Designing a minibinder against a Sphingomonas AsnC family protein

An arginine projects from a helix of the target, an AsnC family protein from Sphingomonas, at one end of a surface that runs past small and hydrophobic residues to a glutamate. A helical minibinder of 86 residues is modelled against this surface. Nothing here is measured: every structure and every effect on binding is a computer prediction.

Target sequence: MSATNENFMFASPWTSEDCAVLRGLHARETPMPEIARYLGRSQDDVRSKAYELGLSVISFRHSVAA

Starting binder sequence: MSRVEREVRAIVAELRPEILRELRKARSDEEMEDDVGYFVVPMLFRLRAKRRAAGLPVETDPAESEEIFQTFKRLFENIWNEVKGE

The two are predicted to dock like this:
Amino acid sequence: MSATNENFMFASPWTSEDCAVLRGLHARETPMPEIARYLGRSQDDVRSKAYELGLSVISFRHSVAA
Amino acid sequence: MSRVEREVRAIVAELRPEILRELRKARSDEEMEDDVGYFVVPMLFRLRAKRRAAGLPVETDPAESEEIFQTFKRLFENIWNEVKGE
Repeated sequence: MSATNENFMFASPWTSEDCAVLRGLHARETPMPEIARYLGRSQDDVRSKAYELGLSVISFRHSVAA
Repeated sequence: MSRVEREVRAIVAELRPEILRELRKARSDEEMEDDVGYFVVPMLFRLRAKRRAAGLPVETDPAESEEIFQTFKRLFENIWNEVKGE
């Protein structure tokens, strides 16, 4: 059970653009549901990618404190 | 130059005052990278609006989408280099 192209071939690949948008919107504290809606992805897909990119729940808490 | 490059250069020129305002506040390359992602959203909105107004297709395939993003990122990074040289 390994990711061989972009998470089992059933999800759209994460492009460089999508990853950049996720980082930028996360840095501006955009709610996860709105990020997912903009990207046309499920919230679970977005949460998984955020975790992979190091944008965890801890990062969200720090963004709120800023 | 390609149509994409021409389109993105024009939009970056329109957004330049706002980009400069934000990049002058940026304290690190990481904050600049966050700003790239933040500005991609209004850039794409303007690009699609301009294509729609010109009667052009607004949809992009993955290769064109990547070209648009990399063009924007390159031009954005050039502005960051200008700011760092101030």

At the start, binder E22 on helix 1 and D35 on helix 2 form salt bridges with that arginine, target R28. Also on helix 2, binder D34 rests against target A27, binder Y38 against target R28, and binder L44 against target E17. Binder V40 and V41 meet target V21, with V41 also reaching the target's own Y38. From helix 3, binder F69 covers target S16, E17 and A20.

Each mutant is made from, and compared with, the best design so far, called the parent.

Problem 1. What happens when the binder takes E22→Q and F69→Y?

Solution. The modelled interface deteriorates sharply. The mutant cannot be placed reliably on the target, so its contacts are unknown. Glutamine removes a charge that pairs with target R28, and tyrosine adds a hydroxyl to the ring by target S16, E17 and A20, but this mutant alone cannot separate their effects.

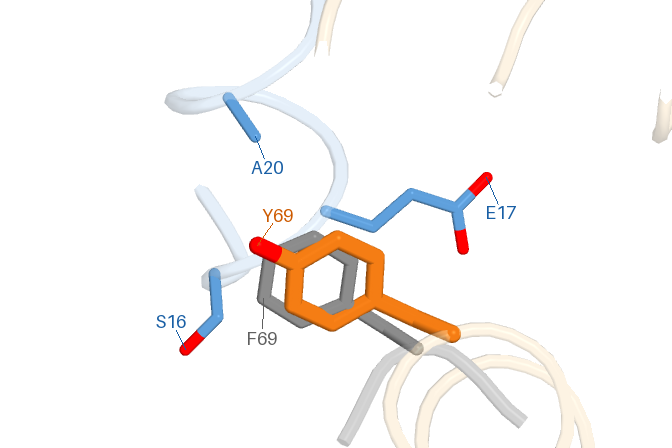
Binder F69→Y beside target S16, E17 and A20, with the old side chain gray, the new one orange and target residues blue. These views use one predicted model apiece and draw its polar contacts as dashes; the text goes by what most predictions agree on, which may be fewer bonds.

Problem 2. How does the binder fare with E22→D?

Solution. This swap is predicted to strengthen binding greatly, and the mutant becomes the parent. Aspartate keeps the salt bridge to target R28 with a side chain one carbon shorter, while binder Y38 gains contact with target G24. The shorter link may let the helices settle closer together.

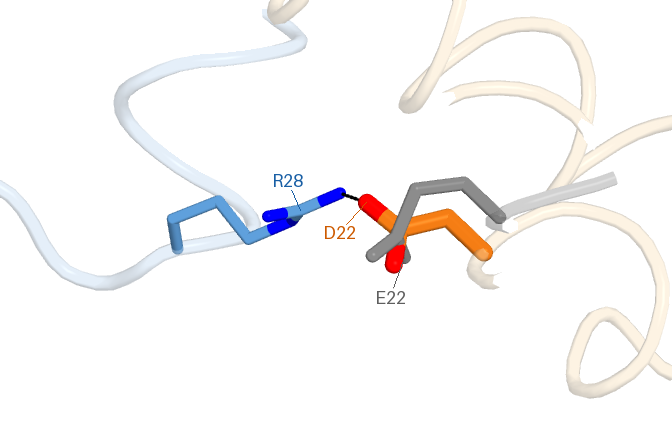
Binder E22→D with target R28.

Problem 3. What do E59→K in a binder loop and I79→L in helix 3 do?

Solution. They bring a predicted gain, and both are carried forward. Neither position has a lasting contact with the target before or after, so the contacts do not explain the result.

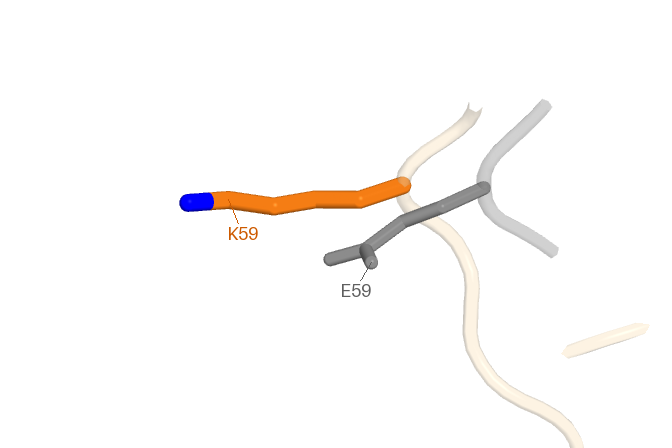
Binder E59→K, with no target residue near enough to draw.

Problem 4. What follows from L44→R and G85→A in the binder?

Solution. The modelled interface improves, making this mutant the parent. Binder L44 only grazes target E17 and Y38, whereas R44 forms a salt bridge with target E17. Binder Y38 also picks up target L25. Position 85, on helix 3, makes no steady contact either way, so the new charge pair is the likelier cause, though neither swap is tested alone.

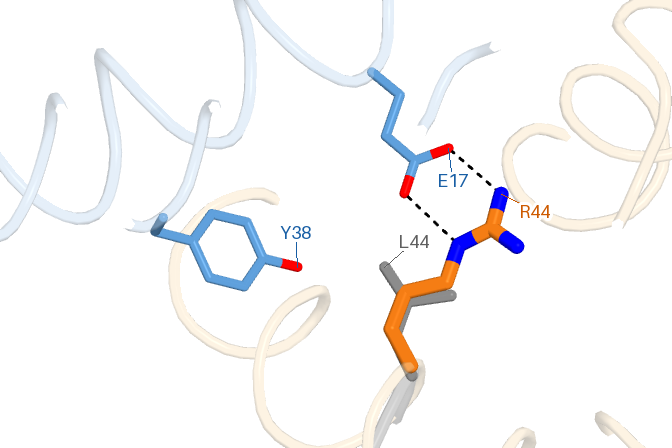
Binder L44→R near target E17 and Y38.

Problem 5. How do the binder swaps V40→T and E66→Y compare with the parent?

Solution. Predicted binding is about the same, and the parent stays. Threonine, similar in shape to valine, keeps the packing against target E17 and V21. On helix 3, binder E66 brushes target S16 and Y66 has no steady partner, suggesting that this light touch matters little.

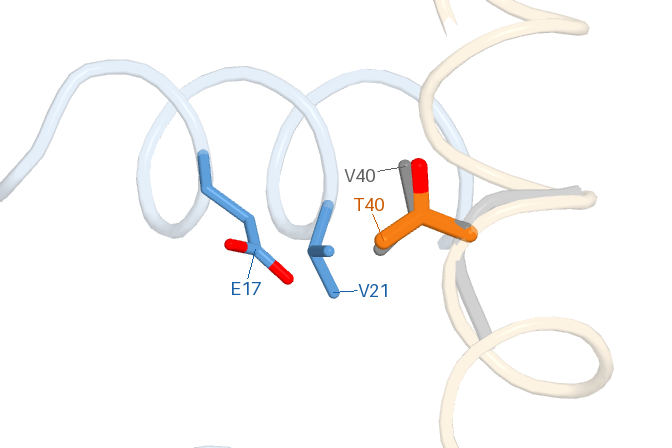
Binder V40→T with target E17 and V21.

Problem 6. What is the effect of D34→E with F69→M in the binder?

Solution. The pair is expected to reduce affinity and is not kept. Binder E34 still lies against target A27, but M69 holds only target E17, giving up S16 and A20. A flexible methionine may cover this patch less well than a broad, flat ring.

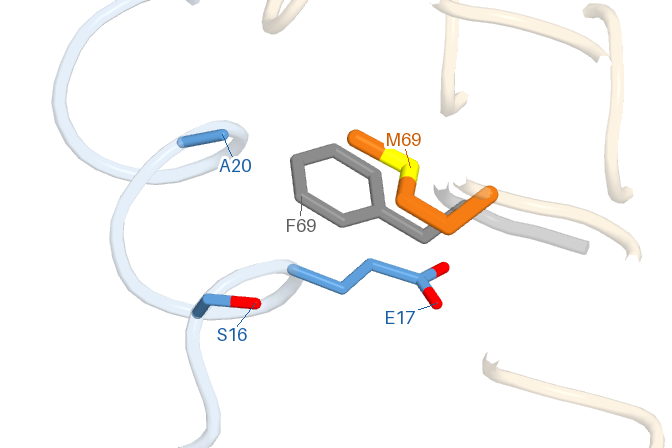
Binder F69→M beside target S16, E17 and A20.

Problem 7. What if the binder carries D22→F and F69→N?

Solution. The predicted loss is large, and no dependable bound arrangement emerges. Phenylalanine cannot replace the salt bridge to target R28, and small, polar asparagine offers less surface to target S16, E17 and A20. Either swap could be responsible.

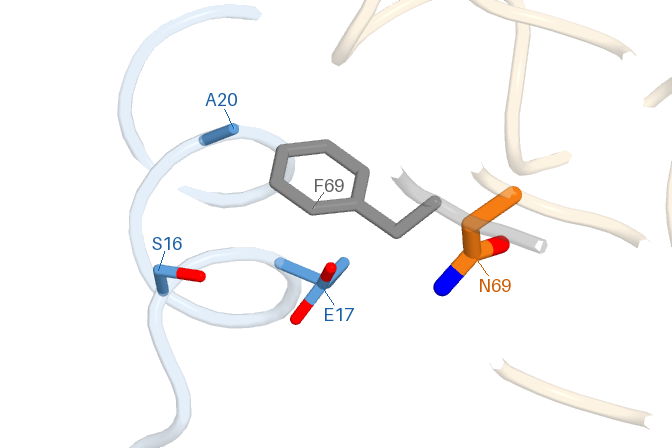
Binder F69→N with target S16, E17 and A20.

Problem 8. What does binder D34→E do alone?

Solution. The modelled interface is essentially unchanged, and the parent is retained. Either acid packs against target A27. This points to F69→M as the source of the loss in Problem 6.

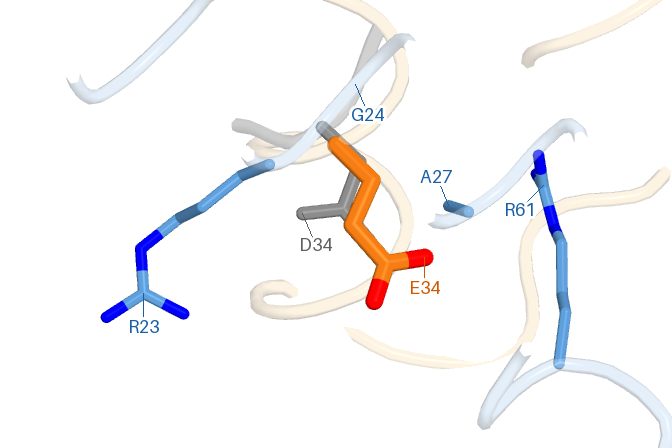
Binder D34→E among target R23, G24, A27 and R61.

Problem 9. What does binder F69→Y do alone?

Solution. Expected affinity holds about level, so the parent keeps F69. Tyrosine covers target S16, E17 and A20 just as phenylalanine does, suggesting that the aromatic ring is what counts. It also casts suspicion on E22→Q in Problem 1, although that mutant has a different parent.

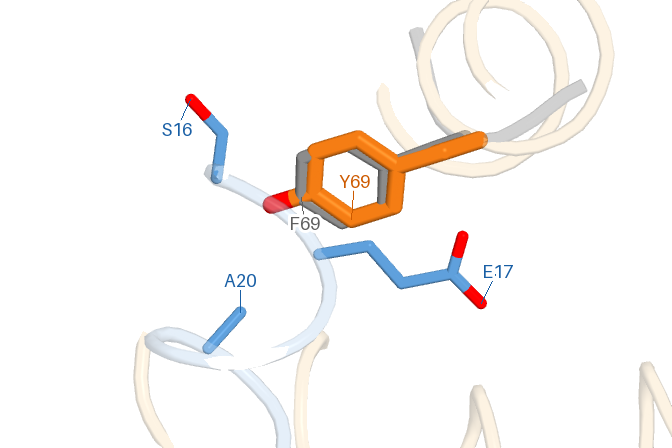
Binder F69→Y next to target S16, E17 and A20.

Problem 10. How does the binder respond to V41→I and F69→L?

Solution. Together they are predicted to weaken binding greatly. In the parent, binder V41 meets target L25 and Y38; isoleucine keeps the tyrosine but trades L25 for target V21. Binder L69 reaches target S16 and E17 but misses A20. Binder R44 gains packing against target E17 and a salt bridge with target D18, which evidently do not compensate. The binder may be sitting differently, through either swap.

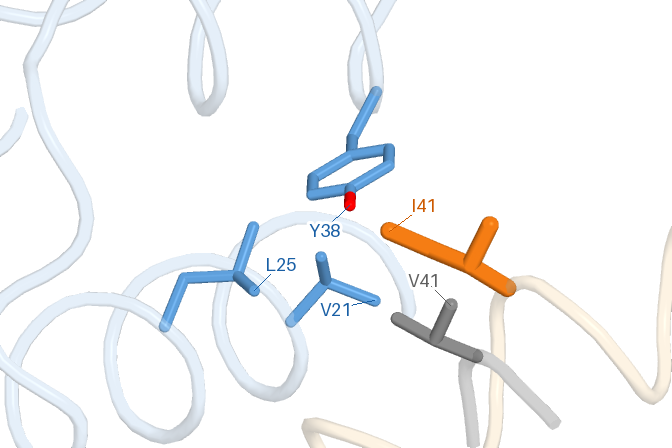
Binder V41→I with target V21, L25 and Y38.

Problem 11. What comes of Y38→Q and V41→F on binder helix 2?

Solution. The modelled interface deteriorates severely. Binder Q38 still touches target G24 and R28 and adds a hydrogen bond to the G24 backbone, but it loses target L25. Binder F41 has no steady contact where valine meets target L25 and Y38, and the salt bridges from binder D22 and D35 to target R28 disappear. The hydrophobic packing may therefore help hold those acids in position.

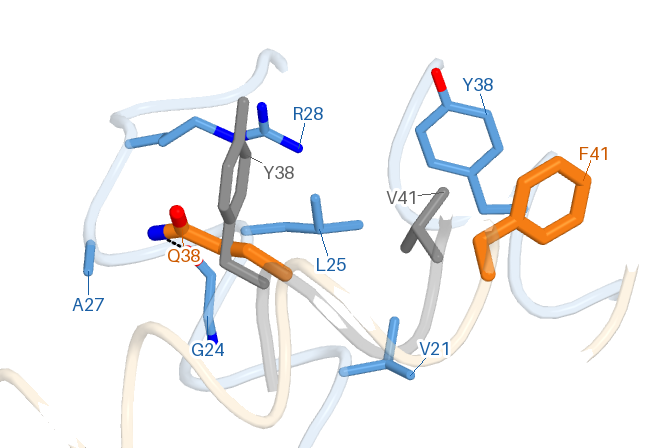
Binder Y38→Q and V41→F facing target V21, G24, L25, A27, R28 and Y38.

Problem 12. Where do R44→A and F69→M leave the binder?

Solution. They give a large predicted loss, with no trustworthy placement on the target. Alanine cannot pair with target E17, and methionine removes the ring over target S16, E17 and A20. The loss exceeds that of Problem 6, which also has F69→M, consistent with a useful role for binder R44.

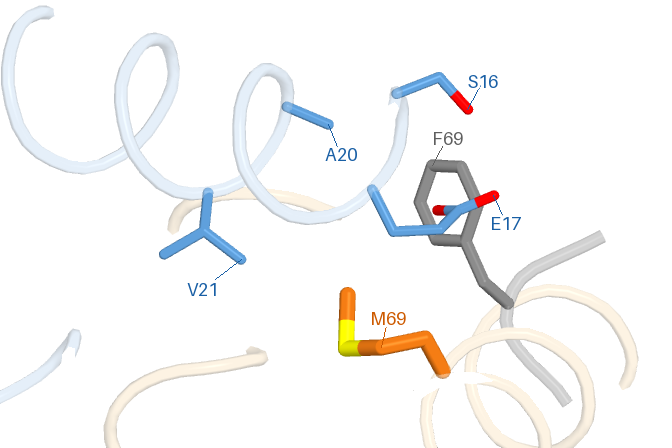
Binder F69→M near target S16, E17, A20 and V21.

Problem 13. What happens with binder D22→W and G37→T?

Solution. This mutant is expected to reduce affinity greatly, and its bound position is uncertain. Tryptophan removes an acid that pairs with target R28. Binder G37, on helix 2, lightly touches target A20, V21 and G24, where a branched threonine may not fit. The two effects cannot be separated here.

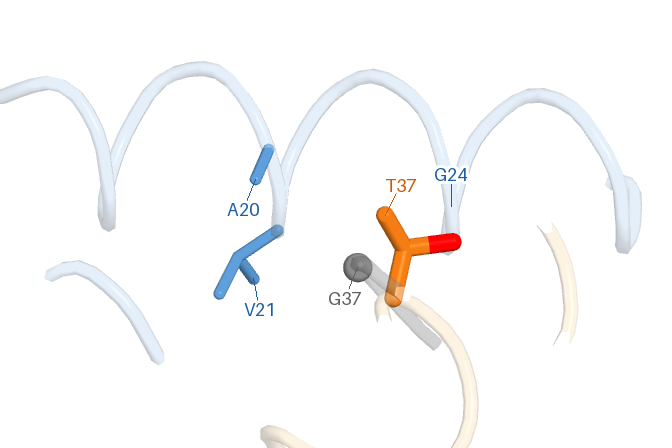
Binder G37→T opposite target A20, V21 and G24.

Problem 14. How does the binder fare with Y38→S and F69→R?

Solution. Predicted binding weakens drastically, leaving no reliable complex to inspect. Serine is probably too short to span target G24, L25 and R28, while arginine puts a flexible, charged chain in place of the ring on target S16, E17 and A20. Either change, or both, may matter.

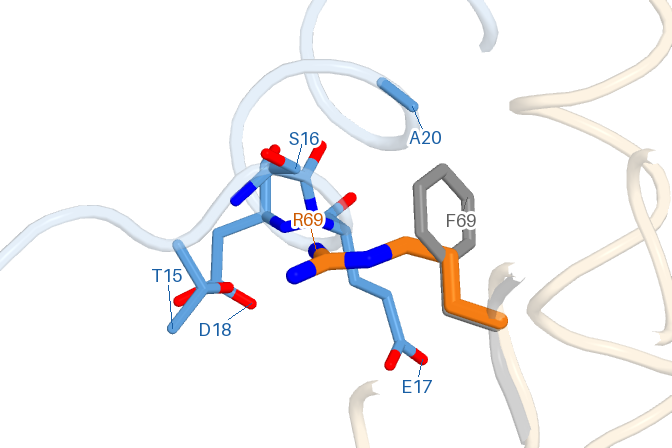
Binder F69→R, laid onto the parent's pose, with target T15, S16, E17, D18 and A20.

Problem 15. What do D34→G and G37→L do to the binder?

Solution. The result is a steep predicted loss, with no convincing docked structure. Glycine at 34 removes the side chain beside target A27 and may loosen the helix. Leucine at 37 adds bulk facing target A20, V21 and G24, plausibly forcing the helices apart.

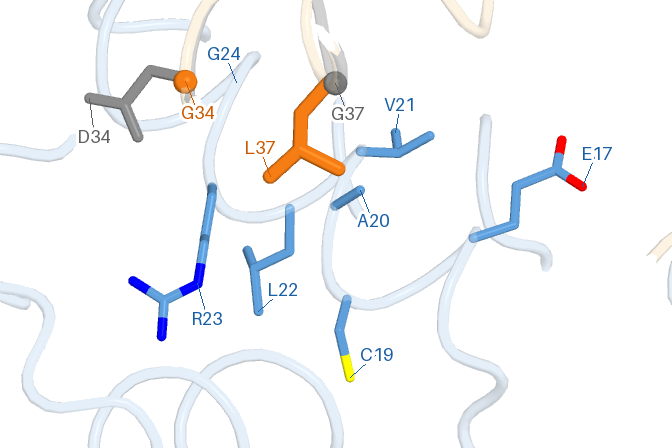
Binder G37→L and D34→G, laid onto the parent's pose, near target residues including A20, V21, R23 and G24.

Problem 16. What is the effect of binder D35→E with Y38→D?

Solution. The modelled interface deteriorates greatly. Binder E35 fails to keep the salt bridge with target R28, and binder D38 touches R28 but no longer target G24 or L25. Binder D22 also loses its bridge to R28, and binder V41 leaves L25. Extra negative charge near the arginine appears to be no substitute for fit.

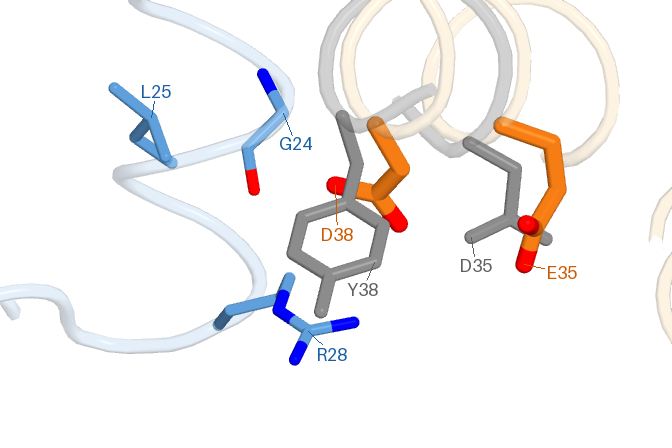
Binder Y38→D and D35→E with target G24, L25 and R28.

Problem 17. What does binder G37→D do alone?

Solution. This single swap is predicted to weaken binding severely, and the mutant finds no well-defined position on the target. Glycine skims target A20, V21 and G24, a surface that probably offers aspartate neither room nor a charge partner. Crowding would also fit the mutants carrying threonine and leucine here.

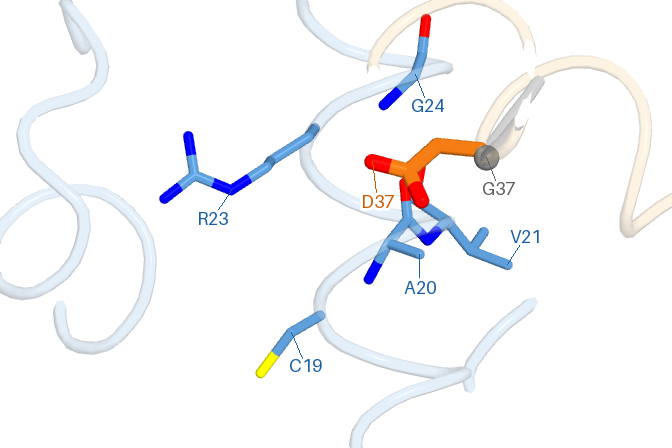
Binder G37→D, laid onto the parent's pose, with target C19, A20, V21, R23 and G24.

The best design overall is the mutant from Problem 4, carrying E22→D, L44→R, E59→K, I79→L and G85→A. It shows a large predicted gain over the start, and its interface is modelled with confidence.

Final binder sequence: MSRVEREVRAIVAELRPEILRDLRKARSDEEMEDDVGYFVVPMRFRLRAKRRAAGLPVKTDPAESEEIFQTFKRLFENLWNEVKAE

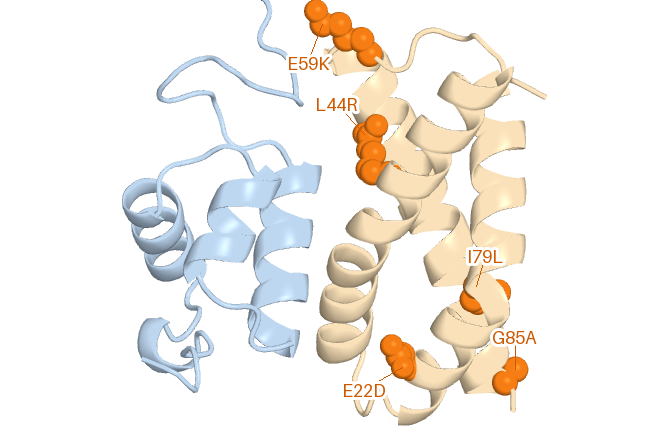
The whole final complex, with the target pale blue, the binder pale orange and side chains that differ from the start as orange spheres.

The predictions favor a binder that matches the charge at each end of the site. Acids at binder 22 and 35 engage target R28, with aspartate preferred to glutamate at 22, and arginine at binder 44 pairs with target E17. For packing, they favor tyrosine at binder 38 across target G24, L25 and R28, a compact valine at binder 41 against target L25 and Y38, and phenylalanine or tyrosine at binder 69 over target S16, E17 and A20. Glycine suits binder 37, where the helices seem to leave little room. Binder 34 accepts either acid, and binder 40 appears to accept valine or threonine.

The predictions argue against adding a side chain at binder 37, removing the charges at 22 or 44, replacing the rings at 38 or 69 with nonaromatic groups, and enlarging 41. Apart from G37→D, these warnings rest on paired swaps, so the share of each position remains an inference.